The target is a C-type lysozyme inhibitor domain-containing protein from Cyanophyceae.

Target sequence: MWSKQKTPALLLLFLLTALWGLPQPPMDATEKIIWKCEAIGRQRAYQVAFEIGQPSVEVVIFAAPNFEPQNQQETLQITIQKSDRFEWVGTGQTARQEPLSLRIFTDNTTKLRIIHNQEVSEGSCFRDVESN

Starting binder: DESEEEFRRRVERAFRAYLENPEKRRRLFRQFRENPSQGRAYLKFNLRKDLGGSMTARDYKRLYKLVGRLSKEVRRLVAEADA

This is the structural model for those sequences.
């Protein structure tokens, strides 16, 4: 007869811990994952930051092709309208009613494309565990 | 007005300091292991932040070229570390 012995919870905890290796991760069960992107066009520059699973993306627009703080013009939120494993796409408008669309290509290249008032700016993105 | 050589030296100092910090080095290497294009973007972003100050459009072009070369160096270092 196969023993239905005590499989104590302690043994299960030990096995799970051993299975996951050492050292144990911090008690923070969820790490925040932020994607950061930058694009520099002919006349403007853009910084993009977003978190996986959030419906909108923050875009910071610079009024020059650089990221000097004095050139920061506007921060806007772009709602993502399409999201799959190849791209995230969203559109919106600036405070000046200028159309802006963004596309993030997420397959094996983390590329960004922004079309702002019919001008294309291209850039790239990286994934960071924490925003600093 | 900073010369191209002075700018290059400043970028290379920031790069070396970045690699000398064990946590920053580990994060940089992880980015390149996940995706070399992601690693390049990460390096460019962090070097720009570490350089600080005003940067002209010409400075960004110079940084972009240097990051290309420095990214090749990081890929080589990652390959050596993984060997």
């Amino acid at each position: 007869m196969w023993s239905k012995q005590k499989t104590p919870a302690l043994l299960l905890l030990f096995l799970l811990t051993a299975l996951w290796g050492l050292p144990q991760p911090p008690m923070d069960a969820t790490e925040k994952i932020i994607w950061k992107c930058e694009a520099i066009g002919r006349q403007r520059a853009y910084q993009v930051a977003f978190e996986i699973g959030q419906p909108s993306v923050e875009v910071v627009i610079f009024a020059a092709p650089n990221f000097e703080p004095q050139n920061q013009q506007e921060t806007l939120q772009i709602t993502i309208q399409k999201s799959d494993r190849f791209e995230w796409v969203g559109t919106g408008q600036t405070a000046r009613q200028e159309p802006l669309s963004l596309r993030i290509f997420t397959d094996n290249t983390t590329k960004l494309r922004i079309i702002h008032n019919q001008e294309v700016s291209e850039g790239s993105c990286f994934r960071d565990v924490e925003s600093n | 007005d900073e010369s191209e050589e002075e700018f290059r030296r400043r970028v290379e100092r920031a790069f070396r300091a970045y690699l000398e910090n064990p946590e920053k080095r580990r994060r940089l290497f992880r980015q390149f292991r996940e995706n070399p294009s992601q690693g390049r973007a990460y390096l460019k972003f962090n070097l720009r932040k570490d350089l600080g100050g005003s940067m002209t459009a010409r400075d960004y072009k110079r940084l972009y070229k240097l990051v290309g070369r420095l990214s090749k160096e990081v890929r080589r270092l990652v390959a050596e570390a993984d060997a």

All structures and binding outcomes here are computed predictions, not measurements.

The binder's Gln38 rests on target Phe126, and its Ala41 lies against target Ser124, Cys125 and Phe126. Would a variant with Q38N and A41G, both in helix 3, be a stronger or a weaker candidate? Weaker, the prediction suggests. Asn38 hydrogen-bonds to the backbone of target Arg127, binder Gln31 loses its bond there, and Gly41 only grazes the surface. One bond may simply displace another, but this design cannot separate the two mutations.

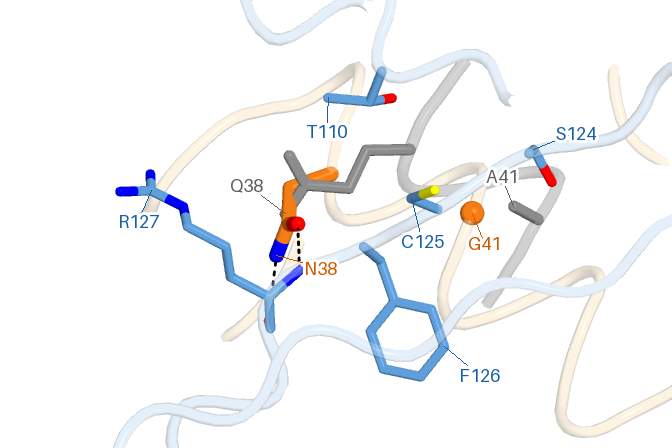
Q38N and A41G near target Phe126 and Arg127, with old side chains gray, new ones orange and target residues blue. Throughout, dashed lines are the polar contacts of just the one model drawn; only those that persist from model to model count as bonds in the text.

Binder Tyr42 and Phe45 both touch target Phe126, and Phe45 also meets target Glu38. What happens when the binder carries Y42L and F45E? Predicted binding deteriorates sharply, and the binder cannot be placed reliably. Removing two aromatic rings while putting a negative charge beside a glutamate is a plausible cause.

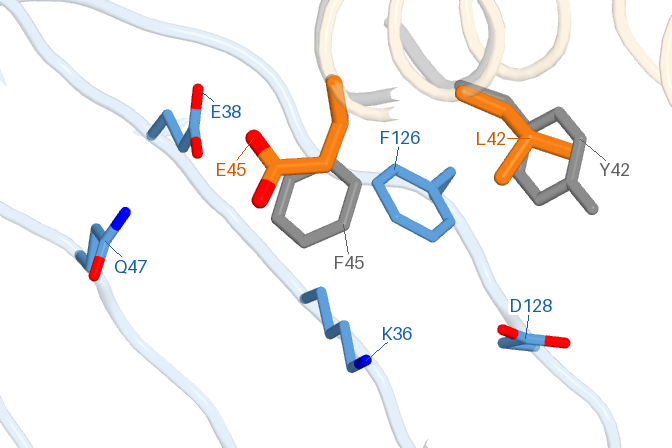
Y42L and F45E laid onto the earlier design's pose, near target Glu38 and Phe126.

Arg48, in binder helix 3, forms a salt bridge with target Glu38 and leans on target Phe67. Does R48K improve binding, or is it a liability? It's a severe liability in the prediction, which finds no dependable bound arrangement. Lysine keeps the charge, so arginine's reach and flat, hydrogen-bonding tip probably matter.

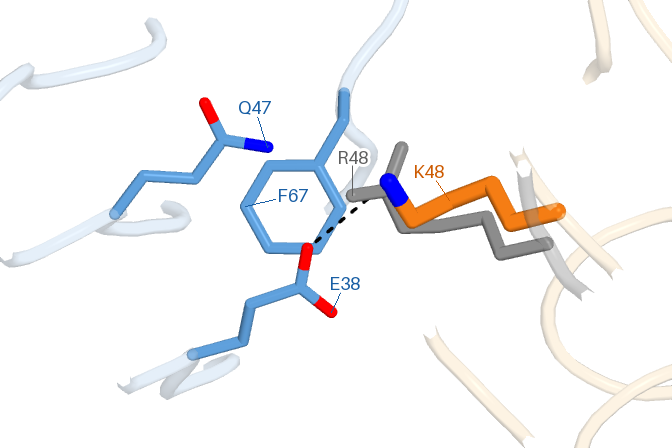
R48K beside target Glu38 and Phe67.

Binder Gln38 touches target Phe126, Phe45 touches target Glu38 and Phe126, and the binder's loop residue Ser54 meets target Glu68. Would Q38L, F45W and S54N hurt the grip? Yes, they are expected to weaken it. Leu38 adds target Thr110, Trp45 spreads onto target Lys36, Cys37 and Gln47, and the Asn54 backbone bonds to Glu68. These added contacts don't explain the decline.

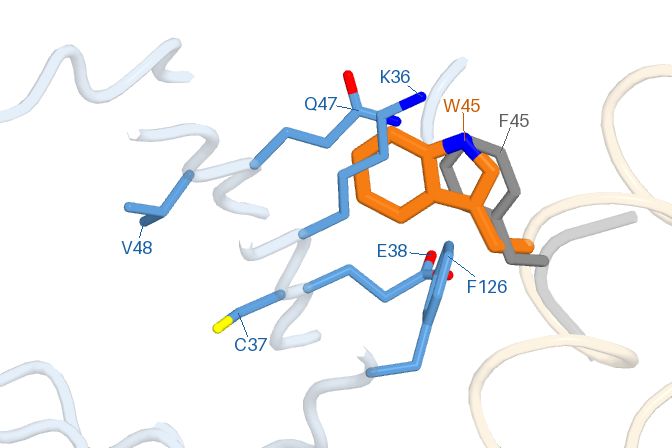
F45W among target Lys36, Cys37, Glu38, Gln47 and Phe126.

Binder Ser37 has no lasting contact, Phe45 sits on target Glu38 and Phe126, and Ala57, in helix 4, touches target Pro65. Would S37A, F45Y and A57H make a stronger or a weaker candidate? Stronger, by prediction, and this replaces the starting binder as the working design. Ala37 now meets target Thr110, while Tyr45 and His57 keep their predecessors' partners. Alanine may steady helix 3 and add nonpolar contact, though the credit cannot be divided.

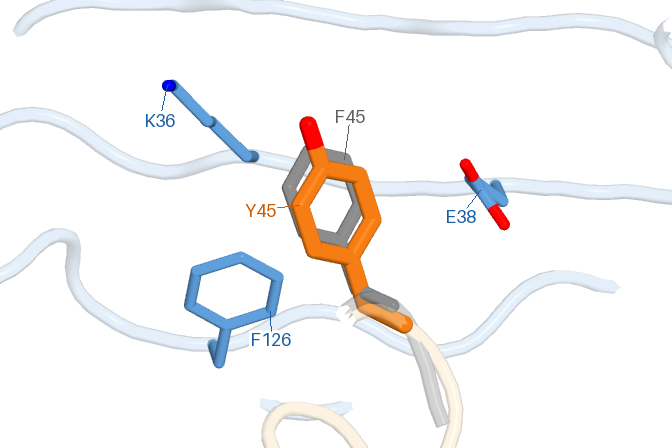
F45Y beside target Glu38 and Phe126.

The binder's loop residue Gly53 just brushes target Glu68, and Lys72, in helix 4, has no regular target partner. What happens with G53P and K72P? Modelled binding improves, and both join the working design. Pro53 pairs its backbone with those of target Phe67 and Glu68 and touches target Pro69, while Pro72 stays unengaged. Binder His57 gains a bond to the backbone of target Gly41, though binder Met55 and Tyr60 each lose a hydrogen bond. Proline may hold the loop in a useful shape, but Pro72 could also contribute indirectly.

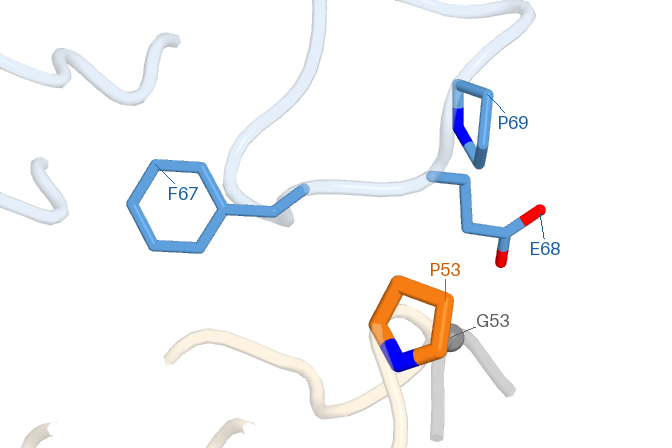
G53P beside target Phe67, Glu68 and Pro69.

Binder His57 now contacts target Ile40, Gly41 and Pro65, and Gln38 remains on target Phe126. Do Q38A and H57E improve binding, or are they a liability? They're a predicted liability. Ala38 still reaches Phe126, but Glu57 lies against target Gly41 and Arg42 without histidine's hydrogen bond. A nearby opposite charge apparently cannot offset what the pair gives up.

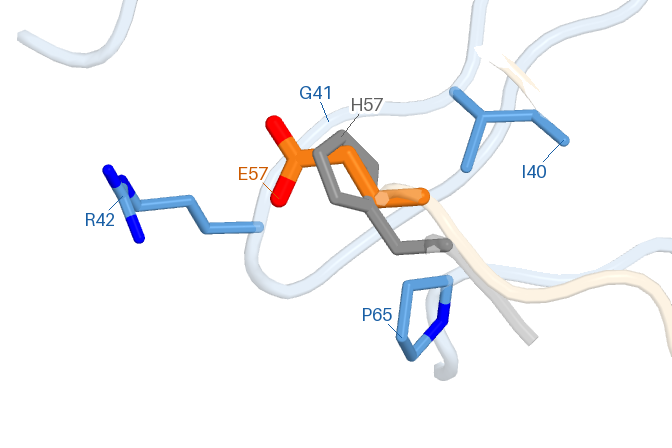
H57E near target Ile40, Gly41, Arg42 and Pro65.

Binder Arg30 skims target Val129, Gln38 rests on target Phe126, and Ala41 faces the target strand from Ser124 to Phe126. Would R30M, Q38M and A41R hurt the grip? Yes, computed binding weakens greatly. Met30 has no stable contact, Met38 adds target Trp35 and Thr110, and Arg41 bonds to target Thr109 and Thr110 but leaves Cys125 and Phe126. Arginine may be too bulky so near the strand, although its effect isn't isolated.

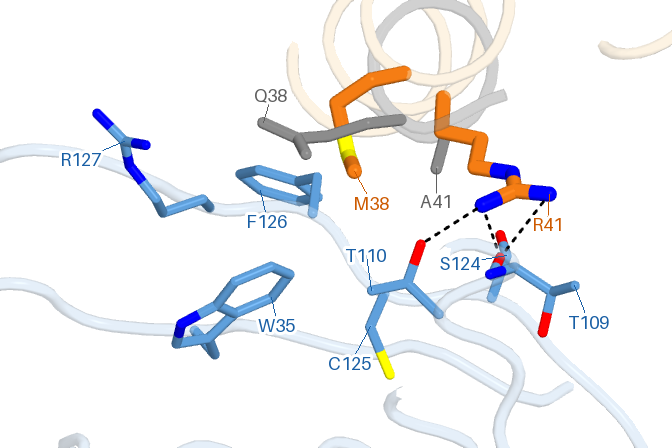
A41R and Q38M near target Trp35, Thr109, Thr110 and Phe126.

Binder Tyr45 lies across target Glu38 and Phe126. Would Y45W make a stronger or a weaker candidate? Neither; it seems equivalent in the prediction, so tyrosine stays. Trp45 adds target Lys36, Cys37 and Gln47, while binder Pro53 loses its backbone bond to target Glu68, perhaps cancelling the gain. This tolerance hints that Q38L or S54N caused the earlier tryptophan design's decline.

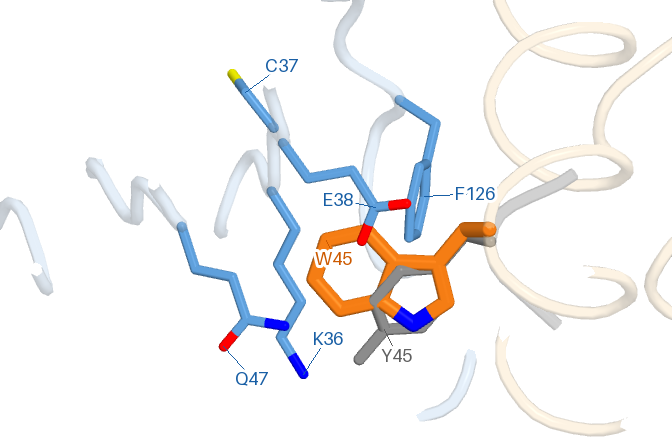
Y45W among target Lys36, Cys37, Glu38, Gln47 and Phe126.

In binder helix 2, Glu23 has no persistent contact and Glu34 forms a salt bridge with target Arg127, while binder Arg48 forms another with target Glu38. What happens with E23D, E34F and R48H? Binding is expected to deteriorate badly. Asp23 stays unengaged, Phe34 rests on Arg127, and His48 hydrogen-bonds to Glu38 and still touches target Phe67. Losing both salt bridges is the likely cost.

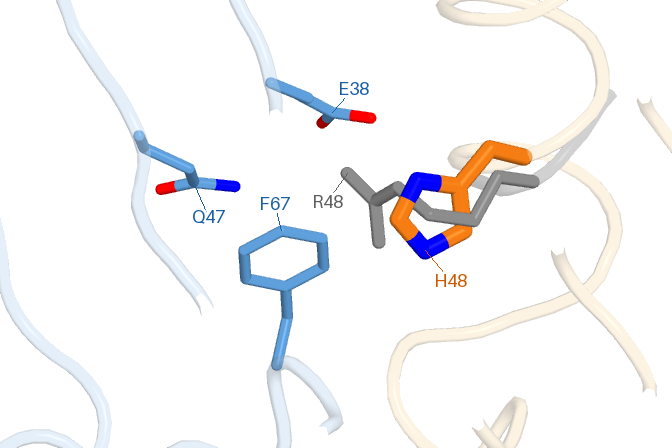
R48H beside target Glu38 and Phe67.

With binder Glu23 unengaged, Glu34 paired with target Arg127 and Gln38 on target Phe126, do E23H, E34H and Q38F improve binding, or are they a liability? As modelled, they're a liability. Neither histidine holds a contact, while Phe38 covers target Trp35, Thr110, Phe126 and Arg127. Broader packing seems a poor trade for the salt bridge, though the ring itself may also fit badly.

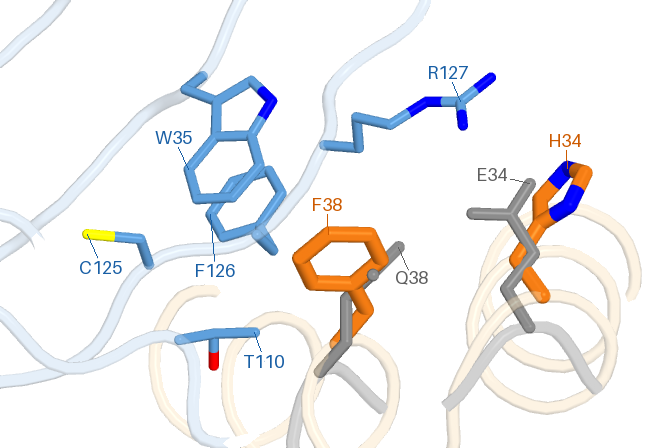
Q38F and E34H near target Trp35, Thr110, Phe126 and Arg127.

The binder's loop residue Met55 hardly reaches target Pro65 and Asn66, whereas His57 touches target Ile40 and Pro65 and bonds to target Gly41. Would M55F and H57L hurt the grip? Yes, predicted binding weakens. Phe55 remains marginal, Leu57 keeps only Ile40, and binder Pro53 loses its bond to target Phe67. Like glutamate, leucine has no side-chain hydrogen-bond donor, which this spot may favor.

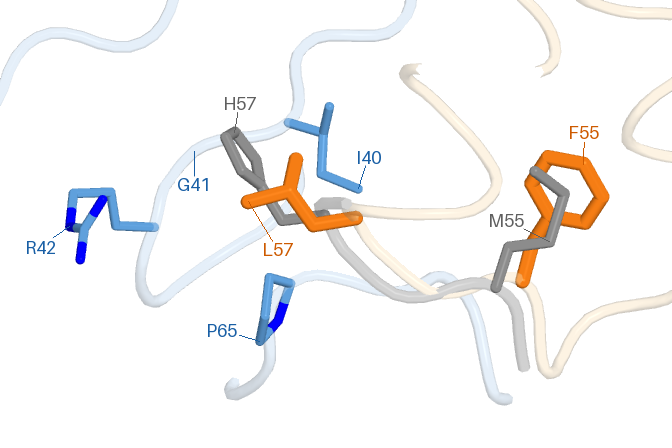
H57L and M55F with target Ile40, Gly41, Arg42 and Pro65.

Binder Tyr42 leans on target Phe126, and Ser54 on target Glu68. Would Y42L with S54K be a stronger or a weaker candidate? Weaker, according to the prediction. Both replacements keep those partners, but binder Gln38 slips off Phe126 and Ala41 off target Ser124. Tyrosine may help seat helix 3, although neither design containing Y42L tests it alone.

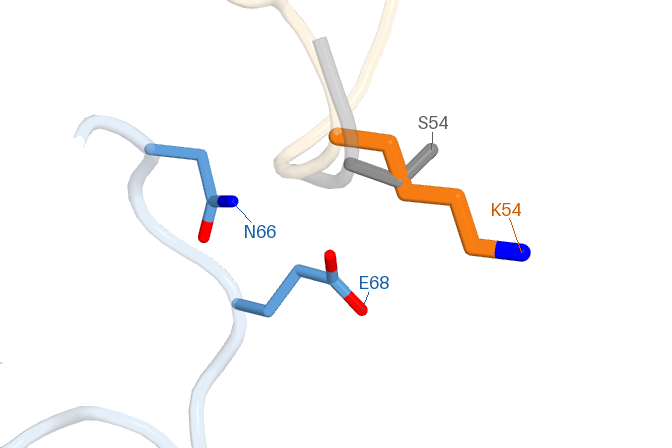
S54K near target Asn66 and Glu68.

Binder Ala41 sits against target Ser124, Cys125 and Phe126. What happens with A41G alone? Computed binding improves, and Gly41 enters the working design. It scarcely touches those residues, but binder Ala37 gains contact with target Thr109 and a backbone bond to target Thr110, and Gln38 reaches target Arg127. Removing a methyl group probably lets the helix settle better. Binder Asn35 loses its bond to target Asn108, as in several weaker designs, so that bond appears dispensable. Q38N now looks the likelier problem in the first design, though the surrounding sequence differed.

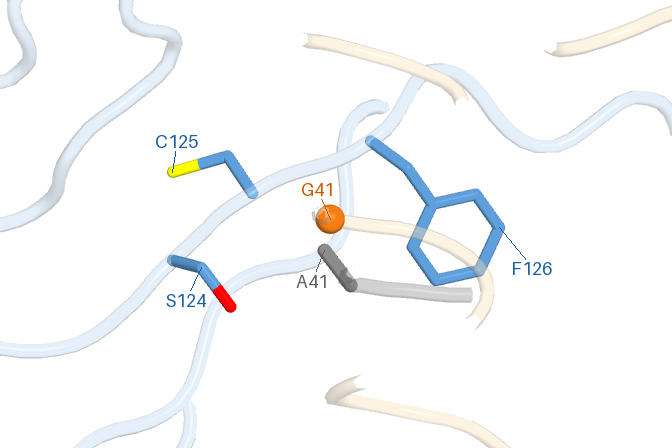
A41G against target Ser124, Cys125 and Phe126.

Binder Tyr45 still contacts target Glu38 and Phe126. Does Y45F improve binding, or is it a liability? Neither; it's predicted to be about neutral, and tyrosine stays. Phe45 keeps both partners, suggesting that the ring matters more than the hydroxyl. A new salt bridge from binder Arg27 to target Glu130 brings no evident net gain.

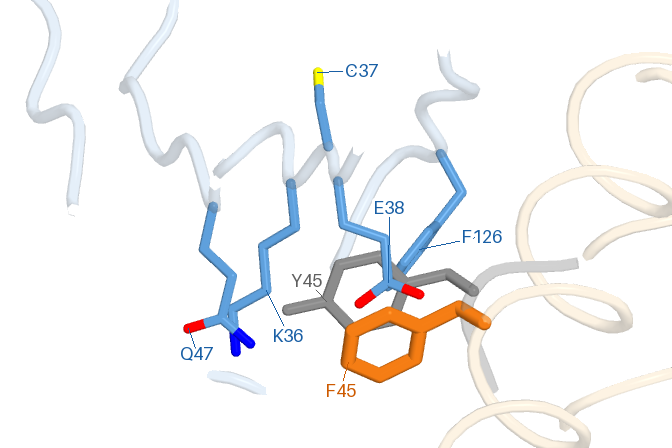
Y45F beside target Glu38 and Phe126.

Tyr64, in binder helix 4, makes only glancing contact with target Ser124. Would Y64L hurt the grip? Yes, it is expected to weaken binding. Leu64 has no consistent target contact, but so small a loss hardly explains the outcome.

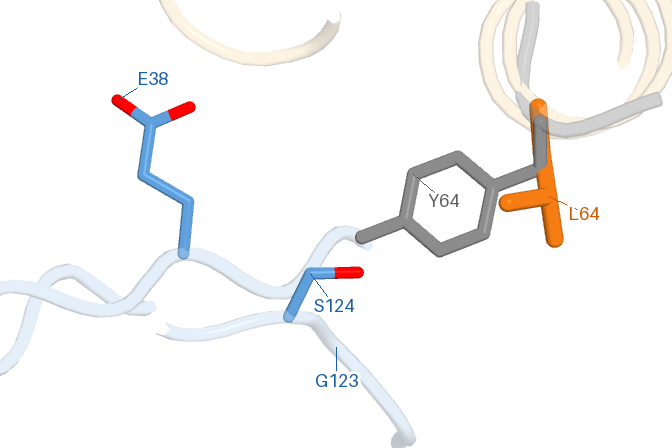
Y64L with target Glu38, Gly123 and Ser124.

The best design overall carries S37A, A41G, F45Y, G53P, A57H and K72P. It is predicted to bind far better than the starting binder, with a confidently modelled interface.

Final binder: DESEEEFRRRVERAFRAYLENPEKRRRLFRQFRENPAQGRGYLKYNLRKDLGPSMTHRDYKRLYKLVGRLSPEVRRLVAEADA

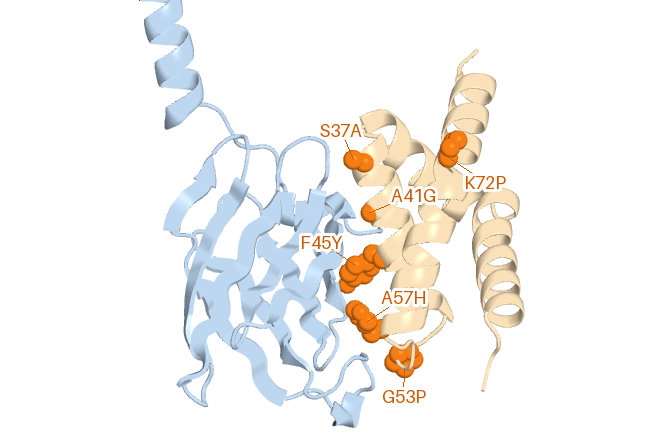
The final complex, with the target pale blue, the binder pale orange and side chains that differ from the start as orange spheres.

Against this target, the predictions favor a binder helix lying close to target Phe126, with small residues at 37 and 41, glutamine at 38, tyrosine at 42 and an aromatic ring at 45. They favor two flanking salt bridges, from binder Glu34 to target Arg127 and from binder Arg48 to target Glu38. Further along, they favor bonds to the target's backbone: binder Pro53 with target Phe67 and Glu68, His57 with target Ile40 and Gly41, and Tyr60 with target Glu38. Binder Ser54 adds a hydrogen bond to target Glu68.

Single mutations support glycine at 41, allow any of the three rings tried at 45, and argue against lysine at 48 or leucine at 64. Less certainly, because the mutations came in groups, the predictions discourage bulk at 41, an acid at 45, and replacing binder Glu34, Gln38, Tyr42, Ser54 or His57. Larger side chains that merely touch more of the target bring no dependable predicted gain.